# Reading the interface of a minibinder against TerB

The starting design was a 74-residue minibinder that laid its first helix across the tellurite resistance protein TerB from Micromonospora. The structures and binding outcomes here all came from computation, and none was measured.

Target: MVTDPHAALRGLLTGRLRGHERRLRRFTERDWRRYGDLLAGALLVAVRRRFVAGQDRAPVIRFVASARERYDAGGHDVDPVLAEALVWAALGERPPVPDSAAAVVARTVLLLGLLEDEGLTDSERDEILAAAAQAVDASTQDAERQETDRTRIRDRVRGAVPGREAP

Starting binder: MDRKEIRRILKLQLIILRFFIYLRRLEYEKDYYLLFFNDGDDSDEEIEEYFARRRRAARRRFRKELKEFDEEPD

Predicted structure:
């Protein structure tokens, strides 16, 4: 079966882990971007389902600690400051967290912990992932336009660099 | 619920994502070097080869990390 980032993430979120490592290894860079984007979108949907803007800090801190205890018991893979920042960014209470491998791992832990805390069924998890996919598809159009704009800016800067001209 | 398997998946994600993010950073660095160095044909060709060597080295390190991950007992 052809590997699909959506299907792989769905398997992870519903606990169907057979063959998951093989799927991840077959991902292209484009697949990893989509997988990471789906994770971010799913976390946004799930966080906004559970928390509100202006949320008291203590429940967020407790949630992060609980998720880390479940999936990062050694405390070494998920920085609690980063994880809290991801929750607040999803609520619109701070700027988006820059993408990194650490952020993707933290989002995975937070999303899995939140789905368990809320006791969501496989059908509800599917709905969250579908909502994430719709949001990602819209954002993919915007990101492609922004990438085109960066190329145009780079060409303009290159023409203006004084040391690029031979005497 | 398979917490051990989840933790292993998280480690694999970290290995792979560091590799792809590093490759993307290399592409941005190459674009910067092309803008900054204007020495004619040899300069651009040397920059392309320099980054090609770095991409090859990164791929070798990534394969080694994956091999070590596969050989890890738990």
């Amino acid at each position: 079966m052809v590997t699909d980032p959506h299907a792989a993430l769905r398997g992870l979120l519903t606990g169907r882990l057979r063959g998951h490592e093989r799927r991840l290894r077959r991902f292209t860079e484009r697949d990893w971007r989509r997988y990471g984007d789906l994770l971010a979108g799913a976390l946004l949907v799930a966080v906004r389902r559970r928390f509100v803007a202006g949320q008291d800090r203590a429940p967020v801190i407790r949630f992060v600690a609980s998720a880390r205890e479940r999936y990062d018991a050694g405390g070494h893979d998920v920085d609690p400051v980063l994880a809290e920042a991801l929750v607040w960014a999803a609520l619109g209470e701070r700027p988006p967290v820059p993408d990194s491998a650490a952020a993707v791992v933290a989002r995975t832990v937070l999303l899995l912990g939140l789905l368990e805390d809320e006791g969501l069924t496989d059908s509800e998890r599917d709905e969250i992932l579908a909502a994430a996919a719709q949001a990602v598809d819209a954002s993919t159009q915007d990101a492609e336009r922004q990438e085109t704009d960066r190329t145009r800016i780079r060409d303009r800067v290159r023409g203006a660099v004084p040391g690029r001209e031979a005497p | 619920m398979d917490r051990k398997e989840i933790r292993r998946i998280l480690k694999l994600q970290l290995i792979i994502l560091r590799f792809f993010i590093y490759l993307r950073r290399l592409e941005y660095e190459k674009d910067y070097y092309l803008l900054f160095f204007n020495d004619g044909d040899d300069s651009d060709e040397e920059i392309e080869e320099y980054f090609a060597r770095r991409r090859r080295a990164a791929r070798r390190r990534f394969r080694k990390e994956l091999k070590e991950f596969d050989e890890e007992p738990d």

Along helix 1, binder I6 rested on target Y71 and L112, and binder L10 on target V105, T108 and V109. Binder Q13 hydrogen-bonded to target Y35 and T108, while binder I16, L17 and F20 gathered around target W32. Binder R8 and D70 formed salt bridges with target E21 and R25, respectively. Each variant was compared with the parent sequence, meaning the best design up to that point.

## The rim of the interface

The takeaway for R24->K with F37->L was that predicted binding held steady. Binder position 24 only grazed target E29 with either positive side chain, and loop position 37 had no lasting target contact before or after. There was little to lose or gain, and the parent stayed.

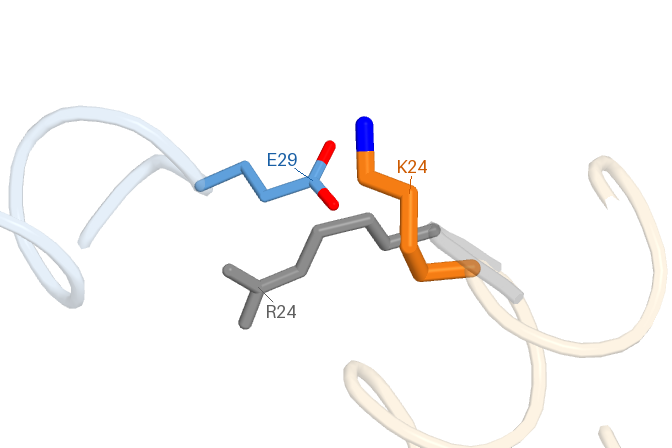
R24->K beside target E29, with the old side chain gray, the new one orange and target residues blue, as in all the close-ups. Here and below, any dashes link polar atoms that lie close in one sampled model; the text goes by what most predictions agree on, which may be fewer bonds.

With E5->D and Y33->F, the parent was matched as a predicted binder, so neither swap was kept. Binder E5 had leaned on target L17, which the shorter aspartate only just reached. Binder position 33 stayed clear of the target with or without its hydroxyl.

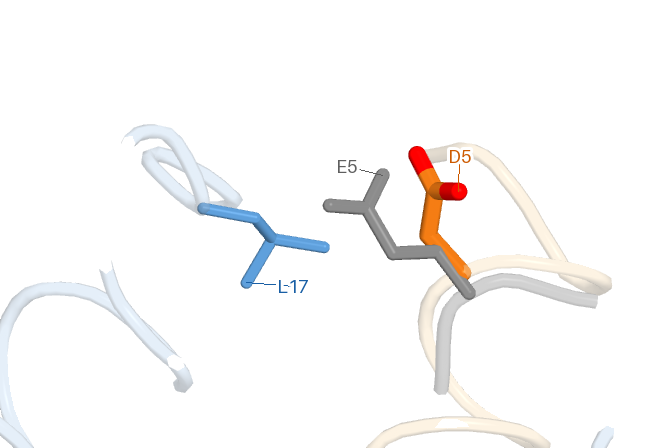
E5->D next to target L17.

For the binder carrying L34->Q and D44->I, modelled association was on par with the parent. Binder L34 gave up a faint touch on target R158, and position 44, in helix 2, had no consistent contact either way. Polarity changed sharply at both sites, but probably too far from the main interface to matter. The parent was retained.

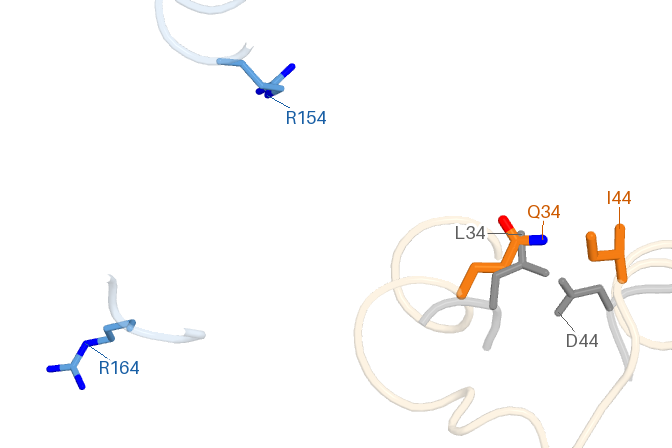
L34->Q and D44->I, shown with target R154 and R164.

## Helix 1 from target Y71 to W32

With R3->K and I16->P in place, predicted binding rose. Binder R3 had packed against target R70 and Y71, putting two positive charges close together. The lysine still touched R70, apparently without such a close approach of the charges. Binder P16 kept the contact I16 had made with target W32 but lost target L24, and binder I21 slipped off target A101.

Reduced repulsion is a plausible explanation, but the swaps were never separated, and the contacts show no obvious benefit from proline, which usually strains a helix. Both were carried into the new parent sequence.

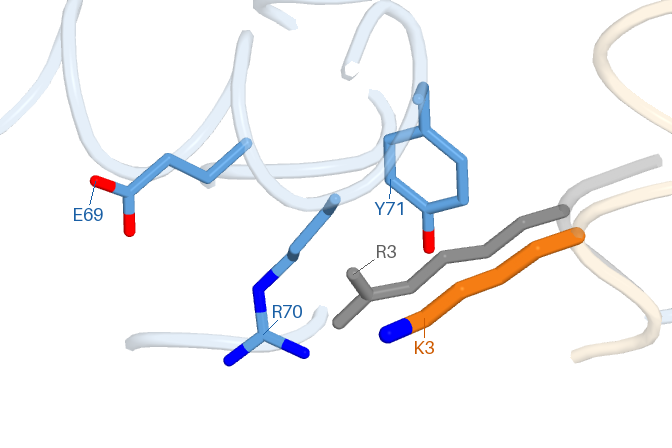
R3->K near target E69, R70 and Y71.

With I6->K, L35->I, N38->R and E45->N, the binder ranked far below the parent in predicted binding. In the parent, binder I6 sat among target L17, Y71 and L112. Lysine kept Y71, hydrogen-bonded to it and added a salt bridge to target E116, but left both leucines. The pose shifted, and binder L10 lost target V105 and V109.

Binder R38 also brought positive charge near target R158, while I35 and N45 made no stable contact. The new polar bonds may have been poor payment for the lost hydrophobic packing. The variant was dropped.

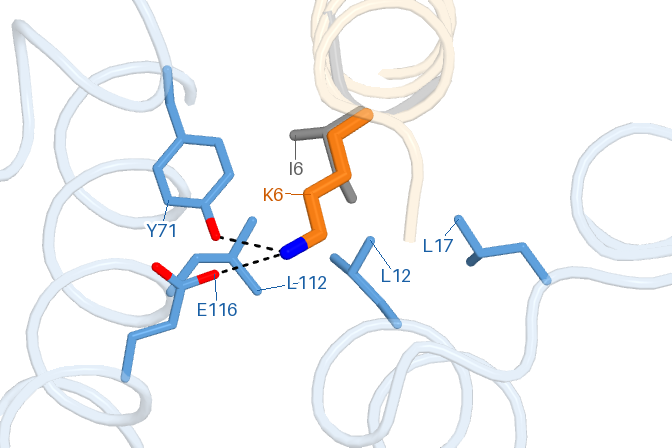
I6->K among target L12, L17, Y71, L112 and E116.

Q13->E with I21->Y came out level with the parent in the predictions. Binder E13 still packed on target W32 and hydrogen-bonded to Y35, gaining packing on that ring but losing the bond to T108. Binder I21 had touched only target S100, whereas tyrosine spread across D99, S100 and A101. The wider coverage brought no net gain, and the parent stayed.

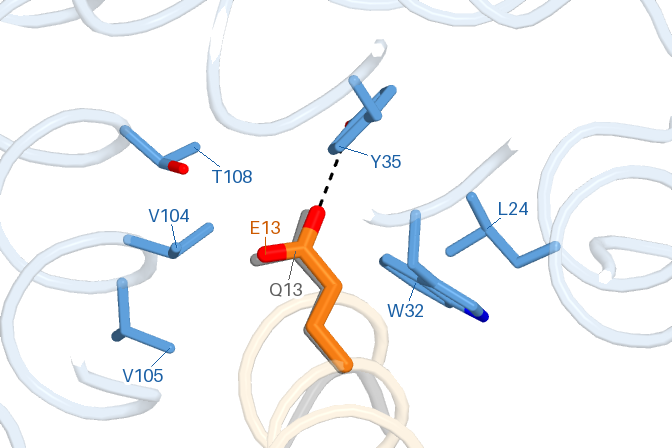
Q13->E with target L24, W32, Y35, V104, V105 and T108.

For E5->D, I6->F, R7->K and Y28->P, the upshot was much poorer predicted binding. Binder F6 held target Y71 and L112 but traded target L17 for T108. Binder R7 had rested on target Y71, while K7 merely brushed target D77. Binder L10 again lost both target valines, perhaps displaced by the bulky ring a turn away.

The aspartate at position 5 had been tolerated earlier. Binder P28 did not touch the target but could have disturbed helix 1, so the blame cannot be pinned on phenylalanine. None of the swaps was kept.

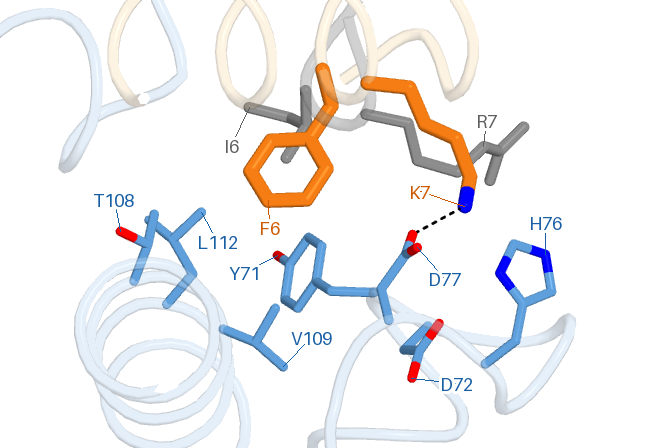
I6->F and R7->K with target Y71, D72, H76, D77, T108, V109 and L112.

Against D2->Q, I9->M, L14->F and F69->L, the parent remained the better predicted binder by a wide margin. Binder M9 preserved the contacts with target L17 and H20, Q2 stayed off the target, and position 69 remained marginal. Binder L14 had covered target A101 and V105, but phenylalanine held only V105, and binder I6 lost target L17 and L112. An aromatic ring may fit poorly over those small side chains, though this swap was not tried alone. The parent stood.

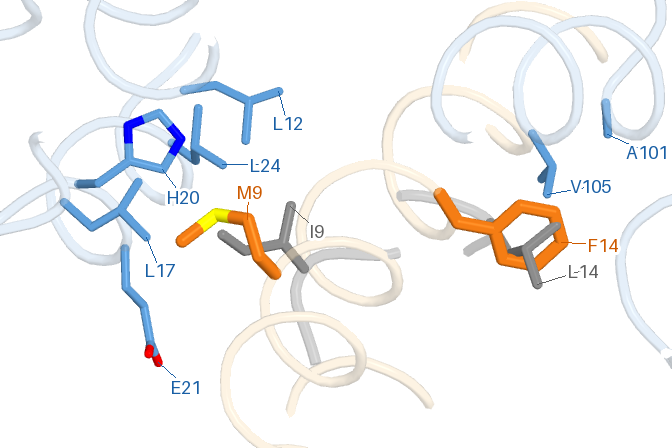
I9->M and L14->F with target L12, L17, H20, E21, L24, A101 and V105.

## Salt bridges and the middle of helix 1

For the binder carrying R8->E and D31->W, modelled association was strongly disfavored relative to the parent. No reliable pose emerged, so only the old contacts offer clues. Binder R8 had paired with target E21, and binder D31 with target R154. The swaps removed both pairings and would have set a glutamate beside E21, a likely source of repulsion. Both were discarded.

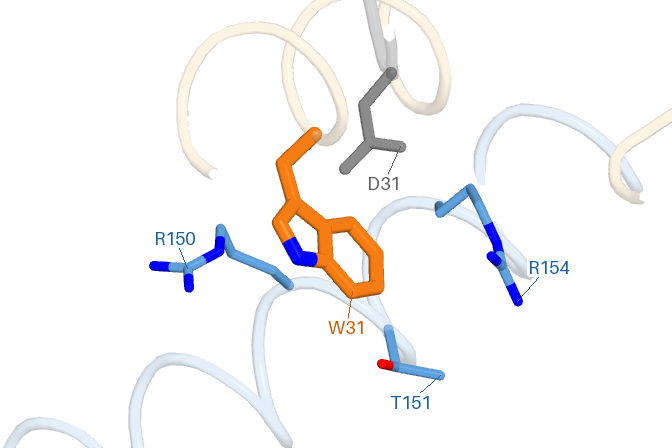
D31->W near target R150, T151 and R154.

With Q13->K, R18->K, I21->L and D44->E in place, predicted binding fell sharply, and the parent stayed. The contacts do not explain this well. Binder K13 retained the hydrogen bonds to target Y35 and T108, K18 still skimmed target A101, and L21 still met target S100. Binder position 44 lost a faint touch on target R158, and I6 lost target L17. Partly burying a positive charge at position 13 may have been costly despite the hydrogen bonds.

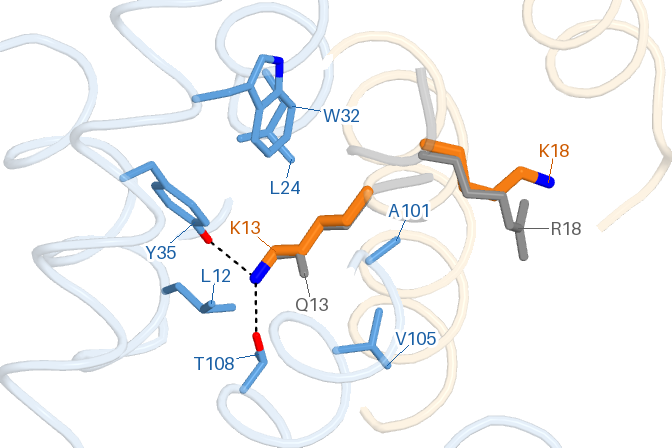
Q13->K and R18->K with target L12, L24, W32, Y35, A101, V105 and T108.

With L17->A, D31->E, N38->A and E48->R, the binder likely ranked below the parent. Binder A17 still touched target A101 and V104 but could not reach W32 as leucine had, and binder Q13 came off that ring too. Binder E31 lost the salt bridge to target R154 and sat near the like-charged target E147. Positions 38 and 48 remained out of contact.

A new bridge from binder D44 to target R158 did not make up the difference. Thinner packing on W32 and the poorer charge match could both have contributed, and the variant was set aside.

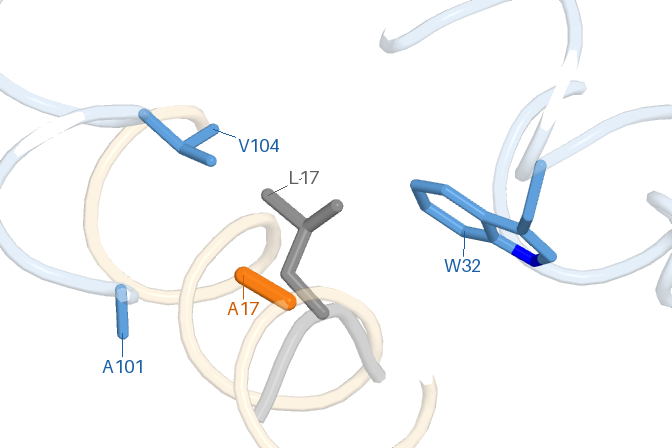
L17->A facing target W32, A101 and V104.

L10->K with R25->Q came out far behind the parent in the predictions, with no dependable pose. Binder R25 had only grazed target D99, whereas L10 had nestled against target V105, T108 and V109. Placing a charge on that largely nonpolar patch was the likelier cause. The parent was unchanged.

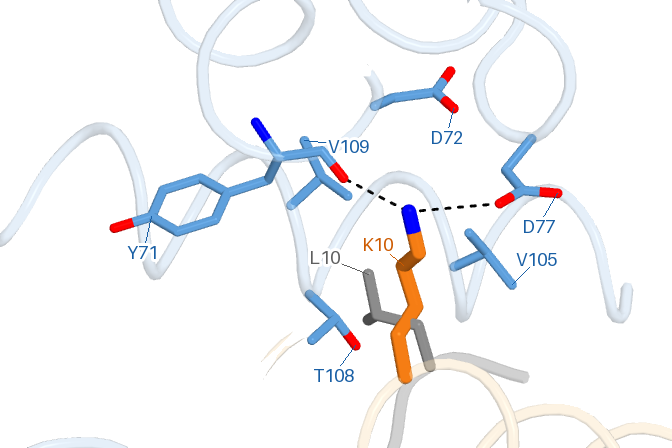
L10->K with target Y71, D72, D77, V105, T108 and V109.

The verdict on L10->R, G40->Y, D42->F and D70->W was a steep drop in predicted binding, again without a trustworthy pose. Binder loop positions 40 and 42 had been off the interface, but D70->W removed the salt bridge to target R25. Arginine, like lysine, would be costly to bury against the target's valines. These two variants together suggested that position 10 needs a hydrophobic side chain, although neither isolated it. Nothing was carried forward.

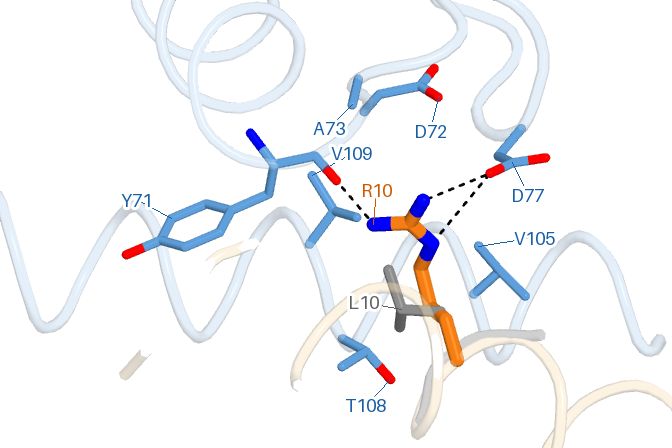
L10->R with target Y71, D72, A73, D77, V105, T108 and V109.

## Around target E21 and W32

With R8->I, Q13->E, I21->Y and Y28->D, the parent was outperformed as a predicted binder. Binder R8 had bridged to target E21 but also lay near the positive target R25. Isoleucine simply packed on E21. Binder E13 now hydrogen-bonded to both target Y35 and T108, Y21 covered target D99 through A101, and D28 made no contact.

Elsewhere, binder L12 reached target R25 and binder K11 paired with target D77, while binder M1 replaced E5 and I6 on target L17. Since the swaps at 13 and 21 had been neutral as a pair, the gain probably needed R8->I, Y28->D or both. An uncharged position 8 would avoid repelling either target E21 or R25. All four swaps entered the parent sequence.

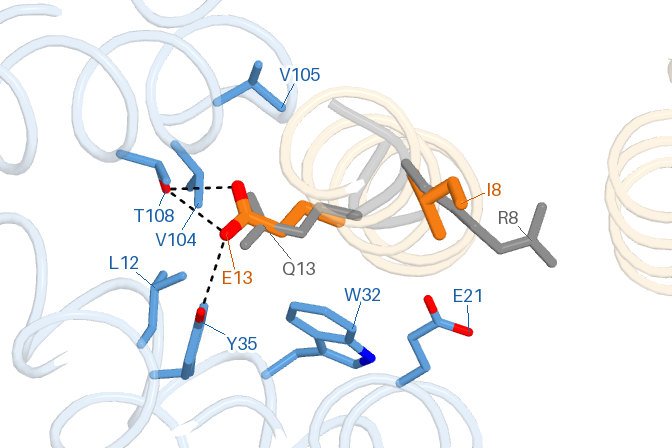
Q13->E and R8->I with target L12, E21, W32, Y35, V104, V105 and T108.

For the binder carrying D2->R and L17->G, modelled association was heavily disfavored relative to this parent, and no convincing pose was found. Binder D2 had no regular target contact, but binder L17 had spanned target W32, A101 and V104. Glycine removes that packing and tends to loosen a helix, making it the stronger suspect, in keeping with the milder loss in the alanine variant. Both swaps were rejected.

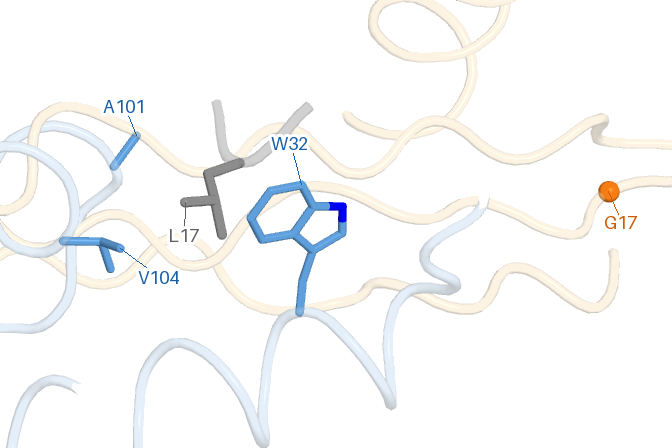
L17->G, with the variant laid onto the earlier design's pose, beside target W32, A101 and V104.

## What TerB wants from a binder

The best design overall carried R3->K, R8->I, Q13->E, I16->P, I21->Y and Y28->D. Its predicted binding was far better than that of the start, with a confidently modelled interface.

Final binder: MDKKEIRIILKLELIPLRFFYYLRRLEDEKDYYLLFFNDGDDSDEEIEEYFARRRRAARRRFRKELKEFDEEPD

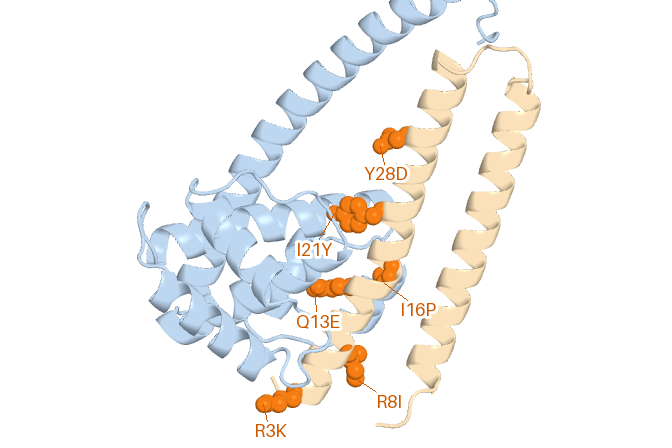
The whole final complex, with the target pale blue, the binder pale orange and side chains that differ from the start as orange spheres.

The predictions favored an aliphatic stripe along binder helix 1: I6 on target Y71, L10 on V105, T108 and V109, L14 on A101 and V105, and binder L17 on W32, A101 and V104. Binder P16 and F20 completed the packing around target W32, and binder I9 and L12 covered the region from target L17 to R25. Within this greasy face, the models favored glutamine or glutamate at binder position 13, hydrogen-bonding to target Y35 and T108.

At the edges, the preferred design had lysine at binder position 3, isoleucine at 8 and tyrosine at 21, with salt bridges from binder K11 to target D77 and binder D70 to target R25. Because every variant combined swaps, these preferences remain inferences. On that evidence, the predictions argued against positive charge at binder positions 6, 10 and 13, aromatic bulk at 6 and 14, a small side chain at 17, and an acid at 8 facing target E21.